The binder covers a stretch of β-strands and neighbouring loops, where greasy and aromatic side chains mix with polar and charged ones. This surface belongs to a DUF1934 domain-containing protein from Limosilactobacillus, shown here as what may be a single domain. Every structure and every effect on binding below comes from computation, with no experiment behind it.

The target sequence: MTVHLTTSMTMGSETEHFEFTESGQLIRLNGGQVYLRYLEHQDNQETTVQFRLDEDRVQLDRRGPRQTRLVFEAGSETMTRYQTEYGIIHLGVETRQLIKKVEFTNHTGSLQATYRLKNQGQVLGTYRIQLQFAP

The starting binder, a 77-residue minibinder: MARRPFFPTDRQLLRAFVNFIASISKDTGGFEYSKKELTEIVEKLLKETRNGDTEFNFSEFRRLFFRFVREERRRRR

Backbone model:
Amino acid sequence: MTVHLTTSMTMGSETEHFEFTESGQLIRLNGGQVYLRYLEHQDNQETTVQFRLDEDRVQLDRRGPRQTRLVFEAGSETMTRYQTEYGIIHLGVETRQLIKKVEFTNHTGSLQATYRLKNQGQVLGTYRIQLQFAP
Amino acid sequence: MARRPFFPTDRQLLRAFVNFIASISKDTGGFEYSKKELTEIVEKLLKETRNGDTEFNFSEFRRLFFRFVREERRRRR
Repeated sequence: MTVHLTTSMTMGSETEHFEFTESGQLIRLNGGQVYLRYLEHQDNQETTVQFRLDEDRVQLDRRGPRQTRLVFEAGSETMTRYQTEYGIIHLGVETRQLIKKVEFTNHTGSLQATYRLKNQGQVLGTYRIQLQFAP
Repeated sequence: MARRPFFPTDRQLLRAFVNFIASISKDTGGFEYSKKELTEIVEKLLKETRNGDTEFNFSEFRRLFFRFVREERRRRR
């Protein structure tokens, strides 16, 4: 199936937009857990991206040399450990909006998340994810 | 340029630290440094915290920066 991802980041007065189209899989385990998985292609490298779509939260995992995890919970701030060339920074993930719709039988759905990345009260940036998937 | 759809790049993180220092300069009587000079100083200080497993944050970075400024003023006497 096809995954369409649009993201934007606003940092100070700058805004960047990204748009990606990848092949992906929608997976449901025996316990009812739903995952969206795709390979992100960048500069001849492949990174596995996986979204776990829970009822009240979404967990994003990027698997590669440096594994990263973001957890989105509406109205909450979660923490993630982020490795950089300067060392390790602990980022607060403040979720402002989280909307998902999944129709597993049709292999269709969407995810919209708006969040801020913070460290010790300082906002690094504001992010918006728009993801849609369909056969 | 590498795409980071969910996180800042290292360059964007550097810019965030520069913007942070610039924002607090009003409260400290201003800096003698241009934005280009601030970027060079900030990058140097960030690289000095670079010991693999070393953690850092904006508060510690602020402390390191103002220590740098005090030392620069002392050397210019």

The binder meets the target through an N-terminal loop, three helices and a loop between the last two. Each trial makes one or two swaps in the parent sequence, the best design so far.

## The start of helix 3

Does F58H loosen the binder's hold? No, the predicted hold becomes firmer. The binder's F58 lies against target N119, Q122 and L124, hydrogen bonding only through its backbone. Histidine keeps those contacts and adds hydrogen bonds to target N119 and the Q120 backbone link. A ring that can hydrogen bond seems to suit this largely polar patch. H58 joins the parent sequence.

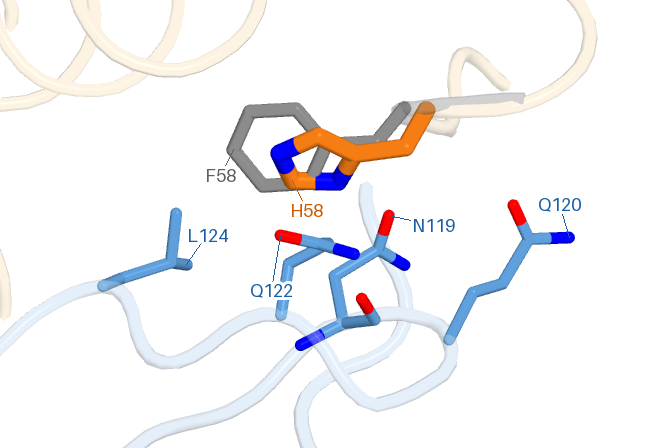
F58H beside target N119, Q120, Q122 and L124, with the old side chain gray, the new one orange and target residues blue. In every panel, a dashed line is a polar contact in that particular model; only those that persist from model to model count as bonds in the text.

## A shorter acid

What does E55D do to target engagement? It probably weakens it. Either acid in this binder loop touches and hydrogen bonds to target H90, but with aspartate, binder T54 loses its backbone pairing with target I88. Reaching H90 with a shorter side chain may pull the loop out of line. E55 stays.

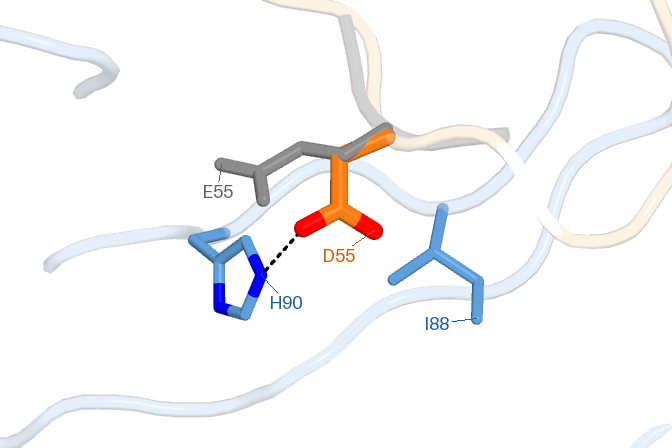
E55D near target I88 and H90.

## Amides for rings

True or false: with F20N+H58Q, the binder binds less well than the parent sequence? True, by prediction. In helix 1, asparagine only grazes target Q122, where phenylalanine rested. Q58 gives up target L124 and, of its hydrogen bonds, keeps only the backbone one to N119. Either loss could matter, and both swaps are dropped.

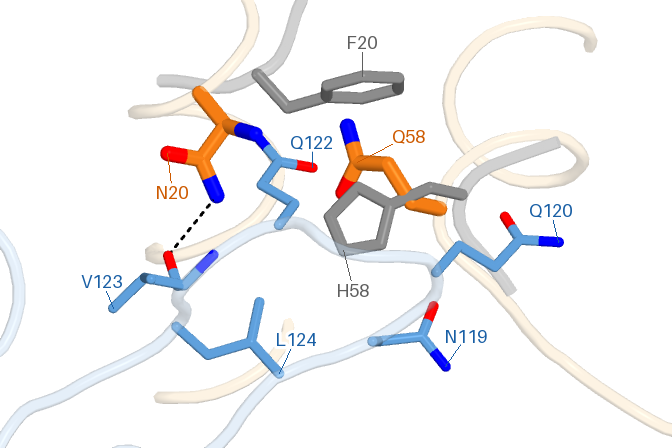
H58Q and F20N with target N119, Q120, Q122, V123 and L124.

## Methionine and tryptophan

Does F7M+F20W reduce the binder's grip? Yes, the modelled grip is reduced. In the N-terminal loop, M7 keeps target T68, L70 and Y82 but trades L91 for L117, while binder W20 still meets target Q122. Binder P8, L13 and F56 each lose a contact, perhaps because the new shapes disturb nearby packing. Neither swap is kept.

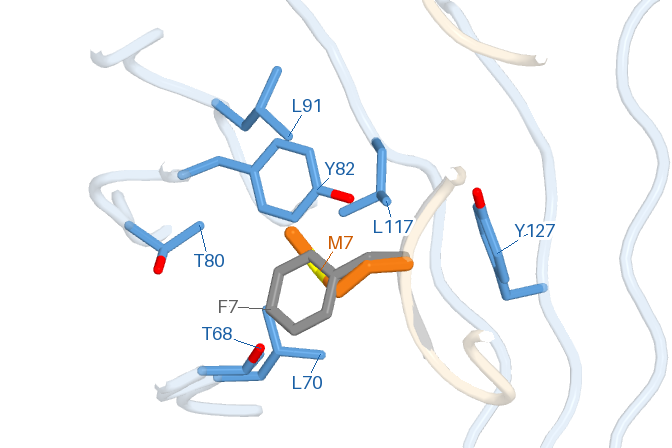
F7M among target T68, L70, T80, Y82, L91, L117 and Y127.

## Replacing two arginines

What would you predict for R3E+R15G? Probably no real change in engagement. Binder position 3 goes from brushing target Q42 to making a backbone hydrogen bond with it, but brings its negative charge near target D43. G15 loses helix 1's salt bridge to target E14. That bridge may be dispensable, or gains may offset losses. The parent sequence stands.

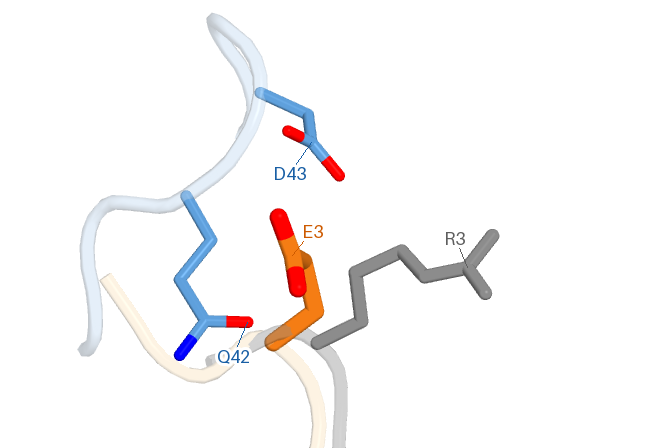
R3E beside target Q42 and D43.

## Charges in the loops

True or false: F6R+G52E leaves the binder binding less well? True, and the predicted drop is large. Binder F6 nestles among target L5, F51, L60, R62 and I129, with a backbone hydrogen bond to Y115. Arginine abandons these contacts, bonding to target Q42 and sitting near the like charge of R62. Binder E52 loses glycine's backbone bond to target Q83. Emptying a greasy pocket is the likelier cause, though the pair cannot prove it. Both are discarded.

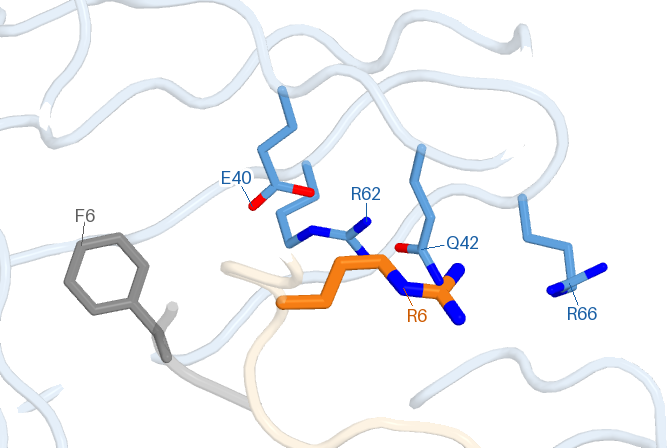
F6R with target E40, Q42, R62 and R66, the old binder laid onto the new pose.

## Leucine and tyrosine

Does F7L+F20Y weaken the hold? No, the computed hold is firmer. Binder L7 keeps target T68, L70 and Y82 and exchanges L91 for L117, while binder Y20 stays against target Q122. Methionine and tryptophan had these same partners, so the contacts do not explain the opposite outcome. Branched leucine may fit better, or tyrosine may suit its polar neighbour. Both enter the parent sequence.

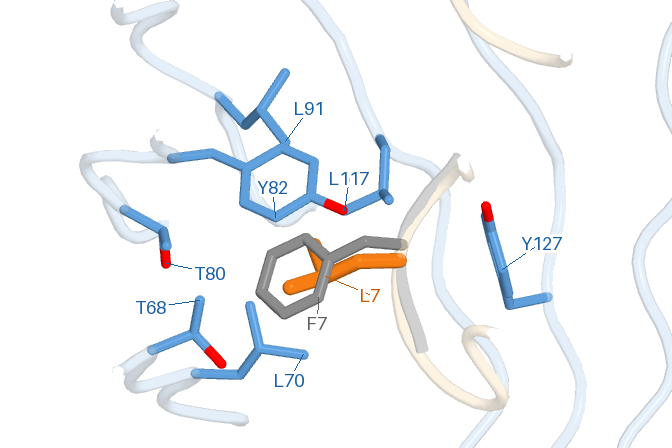
F7L among target T68, L70, T80, Y82, L91, L117 and Y127.

## Helix 2 and the following loop

How does L46R+E55Q affect engagement? It is probably far weaker, and the binder can no longer be placed reliably on the target. In the parent sequence, binder L46 leans on target Y86 and binder E55 hydrogen bonds to target H90. Charging a greasy contact or neutralizing the acid could each do harm, but there are no trustworthy new contacts to consult. Neither swap survives.

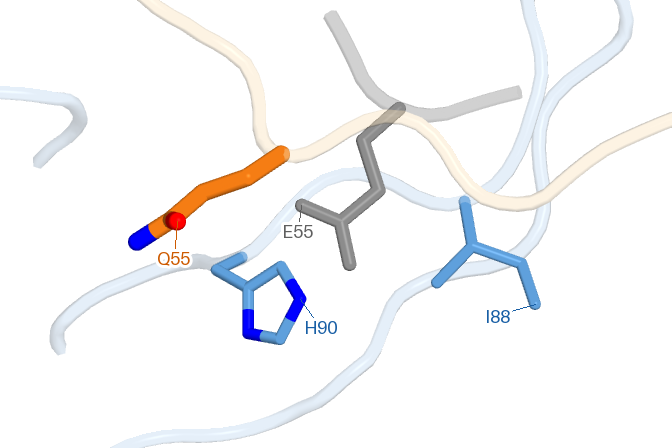
E55Q near target I88 and H90.

## A reversed charge and a smaller side chain

True or false: with R4E+F56L, the binder falls behind the parent sequence? False, it is predicted to bind better. Binder R4 sits near the positive target R62 and R66, and glutamate turns that likely repulsion into a salt bridge with R62. Binder L56 touches less than phenylalanine did, but keeps target I89 and the backbone pairing with I88. The charge reversal is an appealing explanation, though it is not tested alone. Both swaps are carried forward.

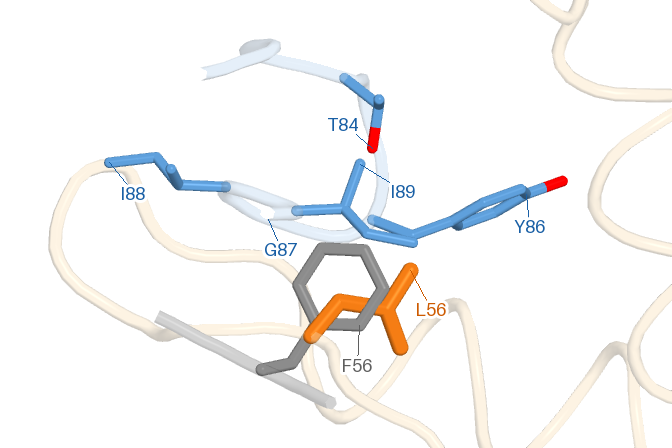
F56L along target T84, Y86, G87, I88 and I89.

## The face of helix 1

Does Q12N+A16I cost the binder any grip? No, the predicted grip is about the same. Like glutamine, binder N12 touches target M9 and hydrogen bonds to target E16. Binder I16 meets target M11 and L124, as alanine does. Unchanged partners fit the unchanged result, and the parent sequence is retained.

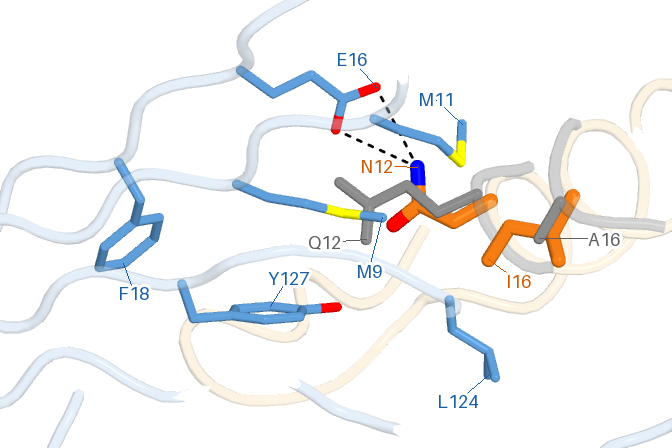
Q12N and A16I with target M9, M11, E16, F18, L124 and Y127.

## More bulk in the loops

What do you expect from R3W+G52L? Probably little change in engagement. Binder W3 keeps target F18 and the backbone bond to Q42, trading target F20 for E40 and Q42 contacts. Binder L52 finds no lasting partner where glycine skimmed target I88. The added bulk appears to buy nothing and is not adopted.

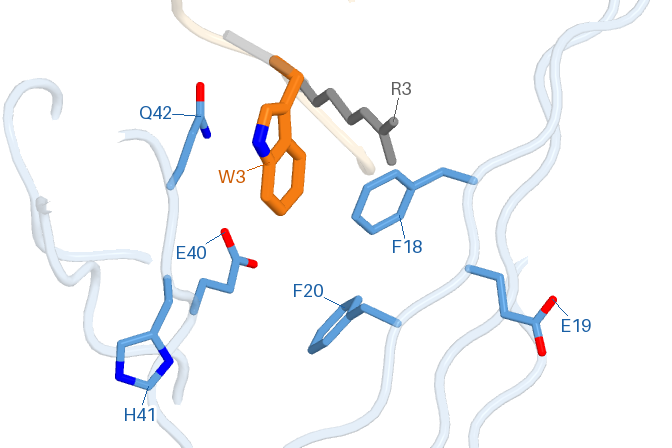
R3W beside target F18, E19, F20, E40, H41 and Q42.

## Glutamine at position 58

True or false: H58Q by itself leaves the binder binding less well? True, and by a wide margin in the prediction. Glutamine retains target Q122 and a backbone bond to N119, but loses the other hydrogen bonds and the packing against N119 and L124. Polarity alone seems insufficient, and histidine's flat ring probably lets it pack and bond at once. H58 remains.

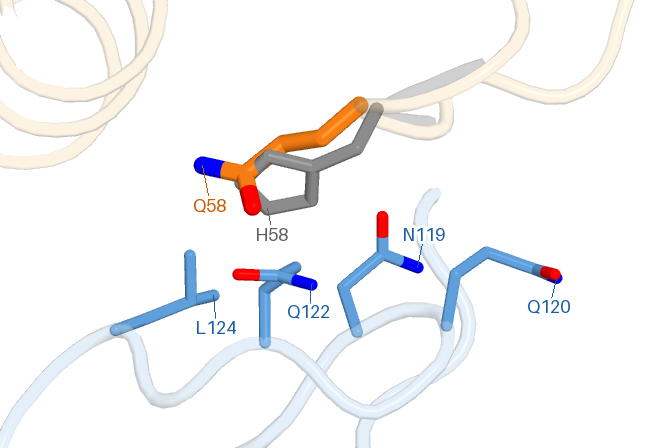
H58Q with target N119, Q120, Q122 and L124.

## Serine and histidine

Does M1S+E4H slacken the hold? No, the modelled hold is essentially unaffected. Binder position 1 hardly reaches target D43 either way. Binder H4 gives up the salt bridge but settles against target R62, T68 and Y82, hydrogen bonding to T68. These contacts may compensate, which suggests the bridge is replaceable. The parent sequence keeps M1 and E4.

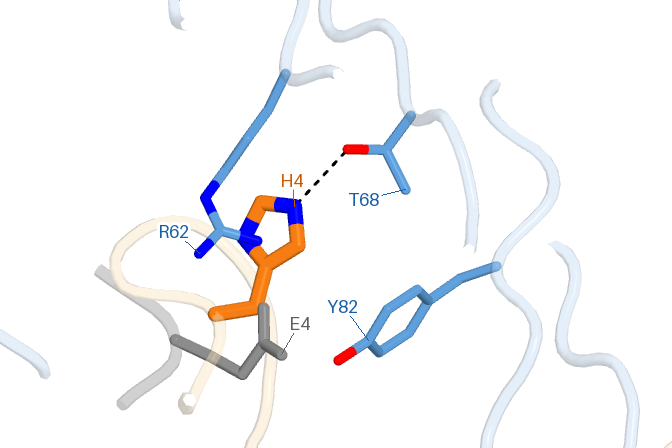
E4H beside target R62, T68 and Y82.

## The first residue

What follows from M1L? Engagement probably stays as it is. Binder M1 only skirts target D43, and leucine makes no stable contact, so this tip likely contributes little. The swap is left out.

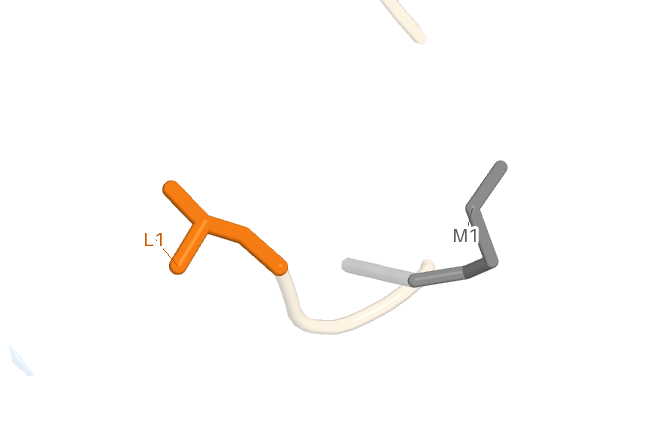
M1L, with the old binder laid onto the new pose and no target residue close enough to draw.

## Alanine and lysine

True or false: V18A+R50K makes the binder bind less well? False, it is expected to bind about as well. Binder position 18 has no consistent target partner with either residue. Binder K50 keeps arginine's contact with target E85 and adds a salt bridge, perhaps worth little because water competes for such charges. The parent sequence is unchanged.

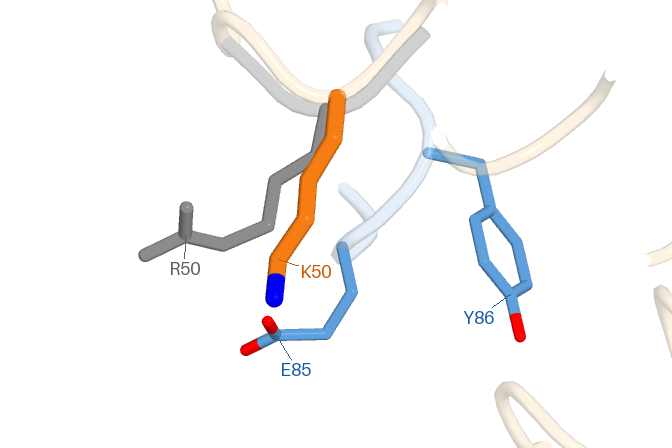
R50K near target E85 and Y86.

## Arginine at position 12

Does Q12R reduce the binder's hold? Yes, the predicted hold falls sharply. Arginine keeps target M9 and replaces the hydrogen bond to target E16 with salt bridges to E14 and E16. Yet the binder shifts: its R15 loses the bridge to target E16, and its D10 and T49 lose target Y86. The long, charged side chain may win its partners at the expense of the overall fit. Q12 stays.

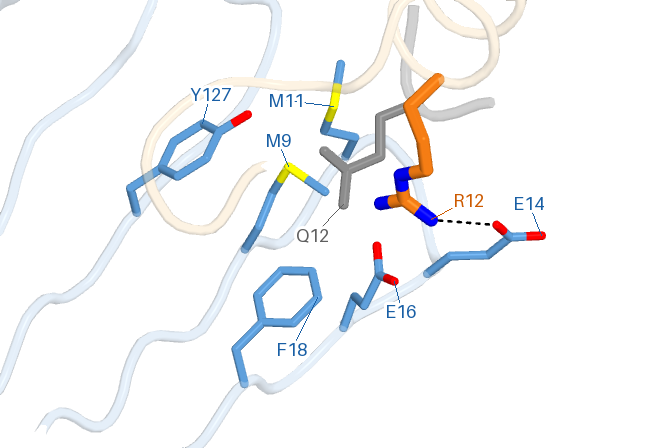
Q12R among target M9, M11, E14, E16, F18 and Y127.

## What this target wants

The best design carries R4E+F7L+F20Y+F56L+F58H. It is predicted to bind far better than the start, with a confidently modelled interface.

Its sequence: MAREPFLPTDRQLLRAFVNYIASISKDTGGFEYSKKELTEIVEKLLKETRNGDTELNHSEFRRLFFRFVREERRRRR

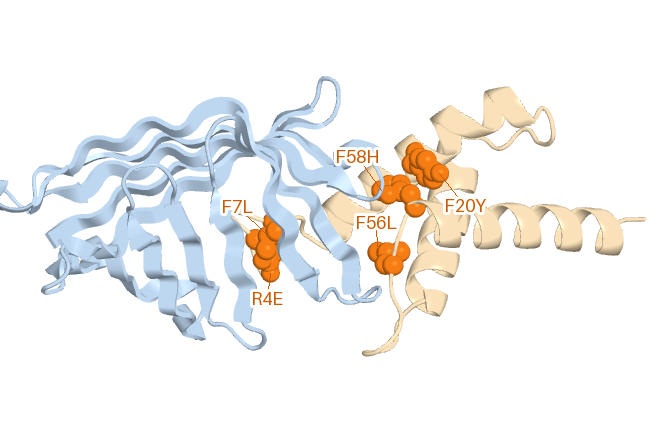
The whole final complex, target pale blue and binder pale orange, with side chains that differ from the start as orange spheres.

The predictions favor a greasy anchor in the binder's N-terminal loop: phenylalanine at 6 in the pocket of target L5, F51, L60 and I129, and leucine at 7 against target L70 and Y82. Near target R62, they favor glutamate or histidine at binder position 4. Helix 1 does well with a neutral amide at 12 and tyrosine at 20, although tyrosine's benefit is never separated from that of L7.

Further along, they favor keeping binder L46 against target Y86, the backbone pairing of binder 54 and 56 with target I88, and a full-length glutamate at 55 for target H90. The clearest single gain is histidine at 58, packing and bonding around target N119. Binder positions 1, 3, 15, 18 and 50 look more forgiving.

The predictions argue against aspartate at 55, glutamine at 58 and arginine at 12, and, from paired swaps only, against arginine at the greasy positions 6 and 46. An added salt bridge is no sure gain when the surrounding fit may pay for it.